# Mutating a minibinder against a Pseudomonas regulatory protein

The target is a regulatory protein from Pseudomonas, and the sequence here may be just one domain of it.

Target sequence: MAHPPAPTLPNFASPFDSTSAVPGLAAPFDPATTLIRMPRLEIVTGFKRSTIYKLMQCPDSGFPQPVKLSNSTARGAPVAWVLSEVQSWVKSRIEARDRVAA

Starting minibinder: QKSRKEAFREFIEDVKAVMALGGNPIILKYALDNFLAENGPEFDFKEDPSEDDIKLFRKVFDIAKALQ

A model of the two together, with the target as the first chain:
């Protein structure tokens, strides 16, 4: 009785984490610790930068606030967003629209 | 790769959008910081901006400086 082949998909995943479904891809980025800057944010959301700034000013939008990349308050200090927060916000907008359409 | 002229035009558009909603100075500073981080601290206005756009840039720059 042959054991099932154990290709690159064994059940070894350390503590059942979902780091990767394929062992050969064992080092994917983690959206919860991935920071994106404005150009990528526009791509991920599909919004223009002006719309993103308007969302940041609207407290009812729930749009995620950026994180500082340094302790400096000087002009030109880098600004970034946590990817998983942006993704969660997008999902909540899709779900809200689908619920209204029902 | 965006030209500096296009980048400045987009920055002015961003500022106008923020100002239309009350001009939150923290958000204006984020817009300025993002613009300067992408285009460098030196910016040449020689060929592009209207006098009104230059005034708006200076206003945002002064607001951001006051928050330091």

Every structure and binding outcome described here is a computational prediction, and none comes from an assay.

## A37S

The first mutant puts serine in place of the binder's A37, a helix 2 residue that only grazes R37 and G76 of the target. Predicted binding is essentially unchanged, and the starting design stays. The new hydroxyl does hydrogen bond to the target's R37, but such a bond may be worth little more than the bonds to water it replaces.

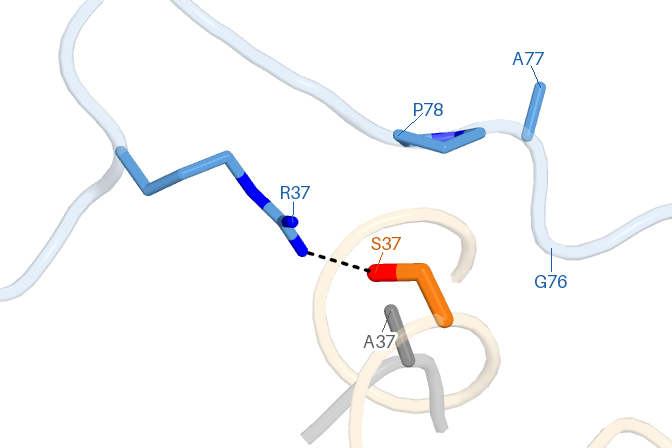
A37S near target R37, G76, A77 and P78, with the old side chain in gray, the new one in orange and the target's residues in blue. These views use one predicted model apiece and draw its polar contacts as dashes; some don't hold up in repeat predictions, and the text doesn't count them.

## D33L and E38W

Two acidic residues on helix 2 become hydrophobic together. D33 rests against the target's G76 and hydrogen bonds to its backbone, while E38 forms a salt bridge with the target's R49. The mutant is a poorer predicted binder and is set aside. It has no reliable pose, so we cannot read its contacts. Neither leucine nor tryptophan can reproduce what a carboxylate does here, but we cannot divide the blame between them.

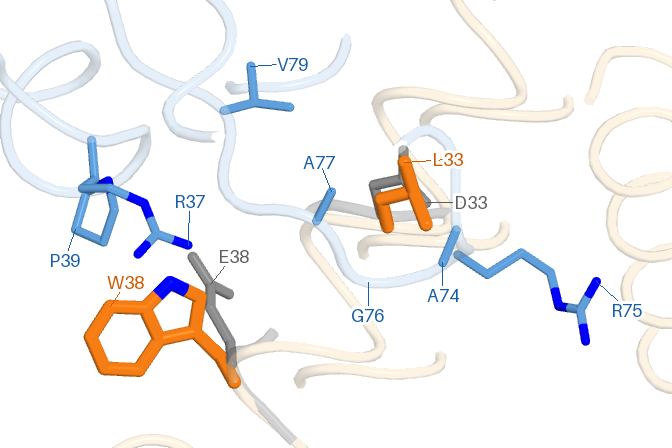
D33L and E38W laid onto the earlier design's pose, with target R37, P39, A74 to A77 and V79.

## E38N

Now E38 changes alone, trading the charge that pairs with the target's R49 for a shorter, neutral amide. Computed binding stays about level, and the mutation is not kept. The mutant's placement is uncertain, but the result suggests that this salt bridge is dispensable, perhaps because the binder's E10 and D14 also pair with R49. Losing the charge at 38 therefore seems insufficient to explain the preceding double mutant.

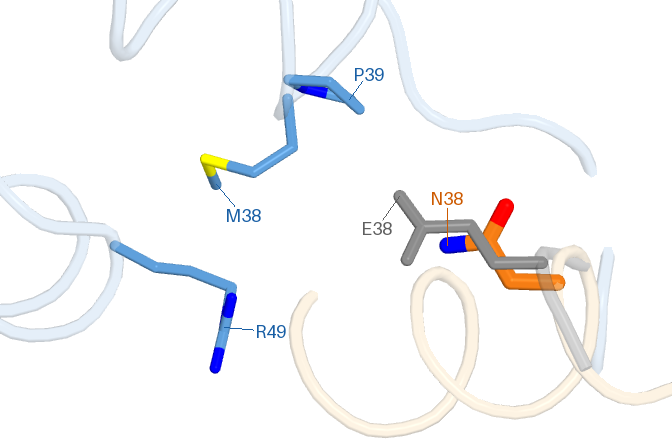
E38N with target M38, P39 and R49.

## A17P

A17, in the binder's helix 1, sits against the target's K54. With proline here, predicted binding is reduced, so alanine stays. No dependable pose emerges, but the backbone is the likely cause. Proline lacks the amide hydrogen needed for helical hydrogen bonding, and it could kink a helix that presents several residues to the target.

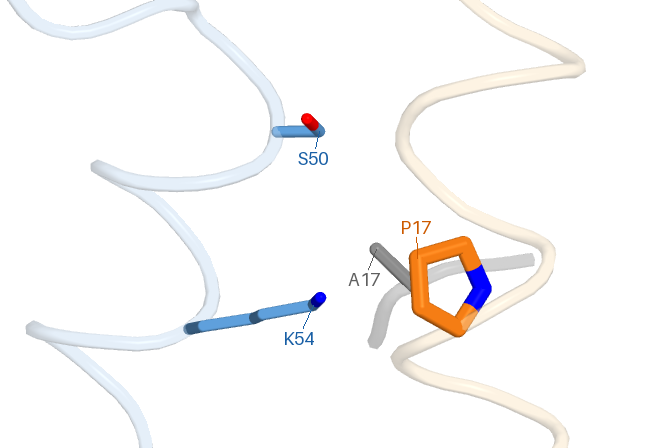
A17P beside target S50 and K54.

## N24S

N24 lies in the loop between helices 1 and 2, where it touches the target's Q57 and makes a backbone hydrogen bond to it. The serine mutant is neither a better nor a poorer predicted binder, and it is not carried forward. S24 keeps both interactions, and the binder's L21 gains a backbone hydrogen bond to Q57. This loop seems to hold Q57 mainly through its main chain, which would leave some freedom in the side chain.

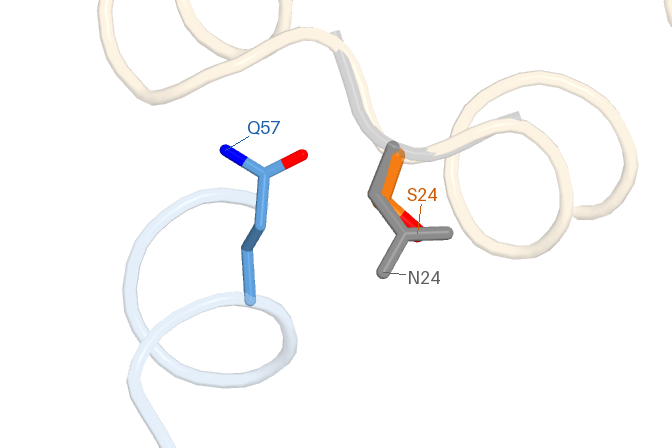
N24S next to target Q57.

## L21D

The binder's L21, toward the end of helix 1, leans on the target's K54, and this mutant makes it an aspartate. Predicted binding hardly moves, and leucine is retained. One could imagine a salt bridge to the lysine making up for lost hydrophobic contact, but the pose is too uncertain to say that one forms.

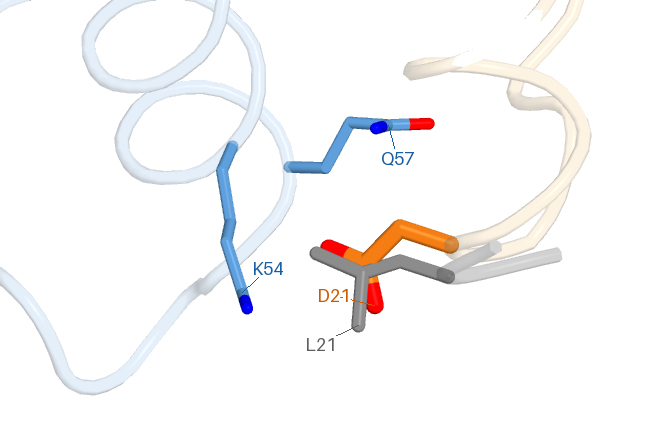
L21D with target K54 and Q57.

## A31Y

On helix 2, A31 presents its methyl group to the ring of the target's Y53. Replacing it with tyrosine gives a mutant that is expected to be a weaker binder, and it is dropped. The complex cannot be modelled with confidence. Since even alanine reaches Y53, there is probably too little room for a long, rigid aromatic side chain.

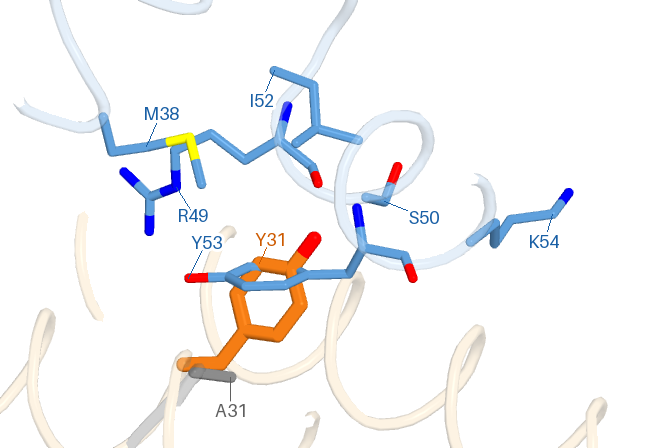
A31Y laid onto the earlier design's pose, among target M38, R49, S50, I52, Y53 and K54.

## A64I and K65R

These neighbors on helix 3 both lie near the target's R75, which A64 contacts and K65 only brushes. With isoleucine and arginine in their places, computed binding is about the same, and neither is kept. Neither new side chain holds a consistent contact with the target, so the original contacts from these positions probably contribute little.

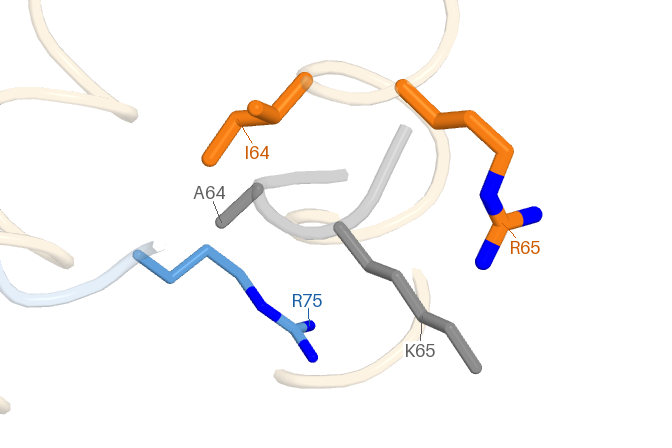
A64I and K65R near target R75.

## E10S

E10, on helix 1, forms a salt bridge with the target's R49. When it becomes serine, computed binding goes down, so the glutamate remains. The mutant lacks a trustworthy pose, but serine has neither the charge nor the reach to maintain that ion pair. Compared with E38N, this suggests that the acids around R49 are not interchangeable and that E10 matters more than E38.

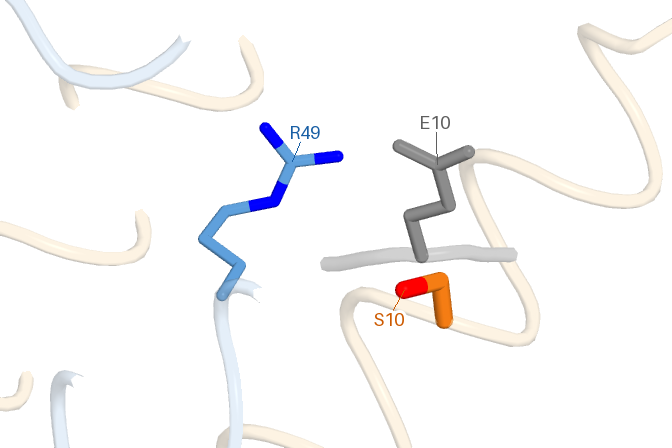
E10S with target R49.

## P41Y

The binder's P41, in the loop after helix 2, has no lasting contact with the target. Tyrosine in its place is inferior by the score, and proline stays. The contacts offer no explanation, and the mutant's pose is unresolved. Proline restricts the backbone, so it may be helping the binder hold its own shape.

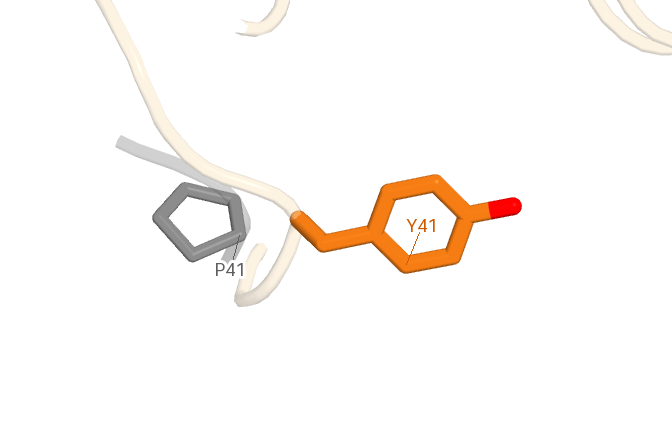
P41Y, with no target residue close enough to be drawn.

## F61E

F61, on helix 3, lies against the side chain of the target's R75, and here it becomes glutamate. Predicted binding is improved, making F61E the best design so far. E61 still packs against R75 and now also forms a salt bridge with it. An aromatic ring can be a reasonable partner for arginine, but this loop arginine appears better served by an opposite charge on a flexible side chain.

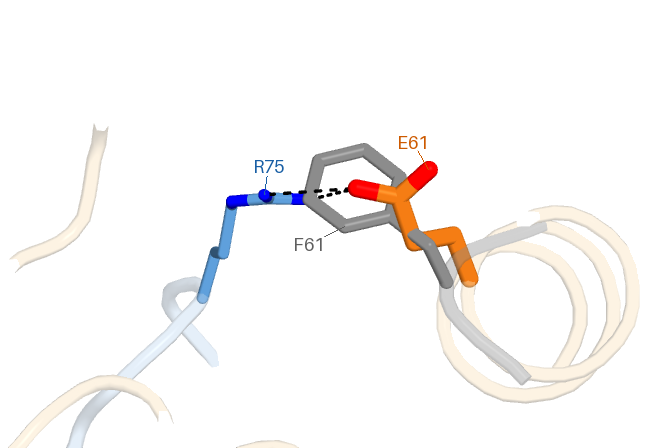
F61E beside target R75.

## N24K and A31I

Two mutations are added to the F61E design. Lysine replaces N24, the loop residue that touches and hydrogen bonds to the target's Q57, and isoleucine replaces A31, which faces the target's Y53. The mutant is a better predicted binder, and both mutations go forward in the best design so far.

K24 preserves the interactions with Q57, and I31 packs against Y53. Elsewhere in the binder, L21 gains a backbone hydrogen bond to Q57, while V18 loses its packing against that residue. Isoleucine plausibly covers more of the ring than alanine does, without the length of tyrosine. The L21 bond also appeared with N24S, to no predicted benefit, so it is unlikely to be the whole explanation. Neither mutation is tested alone, and the credit belongs to the pair.

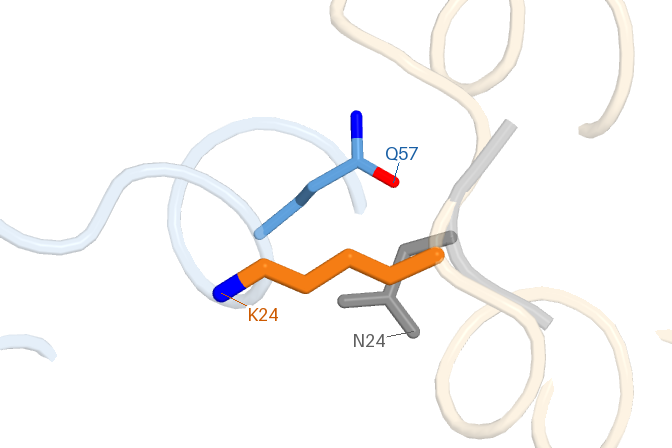
N24K next to target Q57.

## N34D

N34, on helix 2, hydrogen bonds to the target's Y53 and to the backbone of its V79. Swapping the amide for a carboxylate leaves predicted binding about where it was, and asparagine stays. D34 gives up both hydrogen bonds and forms a salt bridge with the target's R37 instead. This looks like an even exchange.

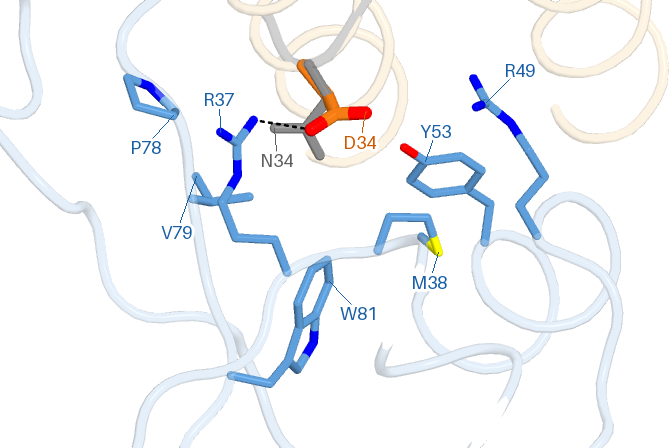
N34D among target R37, M38, R49, Y53, P78, V79 and W81.

## D14S

D14, on helix 1, contacts the target's R49, S50 and Y53 and forms a salt bridge with R49. It is changed to serine in the design carrying F61E, N24K and A31I. The mutant is expected to be a much stronger binder and becomes the best design so far.

S14 keeps the contacts with S50 and Y53 but lets go of R49. The binder's E13 now forms a salt bridge with the target's K48 and packs against S50, although E10 comes close to the like charge of the target's E42. Aspartate may have been costly to bury against Y53, especially with E10 and E38 already serving R49. A small, neutral residue could let helix 1 settle so that E13 engages. The same substitution at E10 reduced predicted binding, so a salt bridge has to be judged in its surroundings.

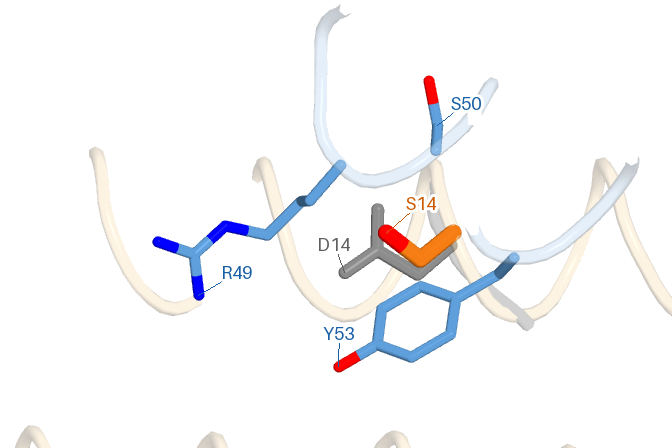
D14S with target R49, S50 and Y53.

## N34D revisited

The same mutation is now made with S14 in place, where N34 still hydrogen bonds to the target's Y53 and V79 backbone. Predicted binding is again essentially unchanged, and N34 is retained. This time D34 keeps the bond to Y53, loses the one to V79 and makes no salt bridge with R37, while the binder's D33 picks up contact with the target's A77. Two different arrangements with the same outcome suggest that this position accommodates either amide or acid.

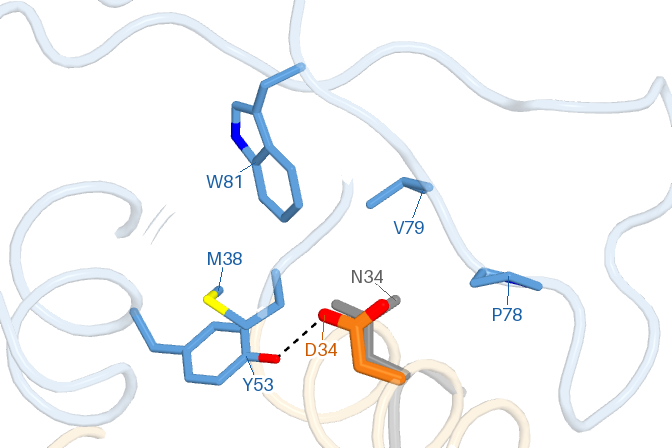
N34D with target M38, Y53, P78, V79 and W81.

## I31Y and D33L

Both mutations fall on helix 2, where I31 packs against the target's Y53, and D33 touches the target's G76 and hydrogen bonds to its backbone. Computed binding goes down sharply, and neither is kept. No convincing pose is found. Tyrosine at 31 was already unfavorable alone, probably through crowding, and leucine at 33 cannot make the aspartate's hydrogen bond. D33L appears only in double mutants, however, so its own cost is unknown.

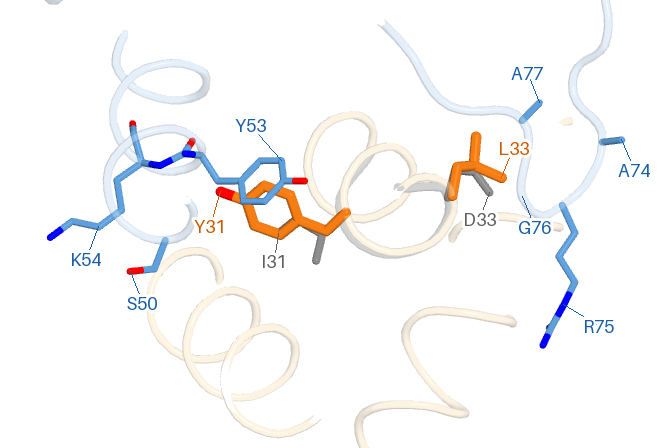
I31Y and D33L laid onto the earlier design's pose, with target S50, Y53, K54 and A74 to A77.

## What the target asks of a binder

The best design overall carries D14S, N24K, A31I and F61E. It is a far better predicted binder than the starting design, and its interface is modelled with confidence.

Final design: QKSRKEAFREFIESVKAVMALGGKPIILKYILDNFLAENGPEFDFKEDPSEDDIKLFRKVEDIAKALQ

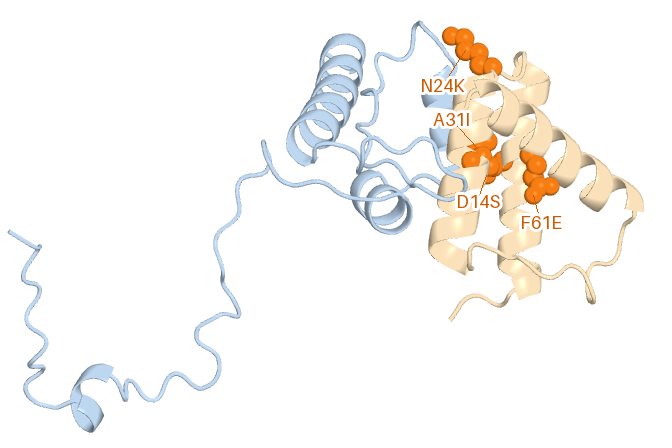
The whole final complex, with the target in pale blue, the binder in pale orange and the side chains that differ from the start as orange spheres.

The modelled interface centers on the target's Y53, surrounded by the binder's S14, V18, I27, I31 and N34. Here the predictions favor a small, neutral residue at 14 and, together with K24, a medium-sized aliphatic one at 31. Position 34 takes either asparagine or aspartate. The binder's I27 and Y30, neither of which is mutated, extend the hydrophobic contact to the target's M56, with Y30 also reaching P66 and V79. The target's Q57 is held by backbone hydrogen bonds from the end of helix 1 and the following loop, where position 24 tolerates several polar side chains.

Around this center, the predictions favor well-placed glutamates: E10 for the target's R49 and E61 for its R75, with E13 pairing with K48 in the final model. The charge at 38 seems optional. Keeping D33 against the target's G76 backbone is prudent, although its contribution is never isolated.

The predictions argue against tyrosine at 31, proline in helix 1 at 17, serine in place of E10 and tyrosine in place of P41. They also discourage adding acid wherever an arginine is near: aspartate at 34 brings no predicted gain, and the large step forward comes from removing the one at 14.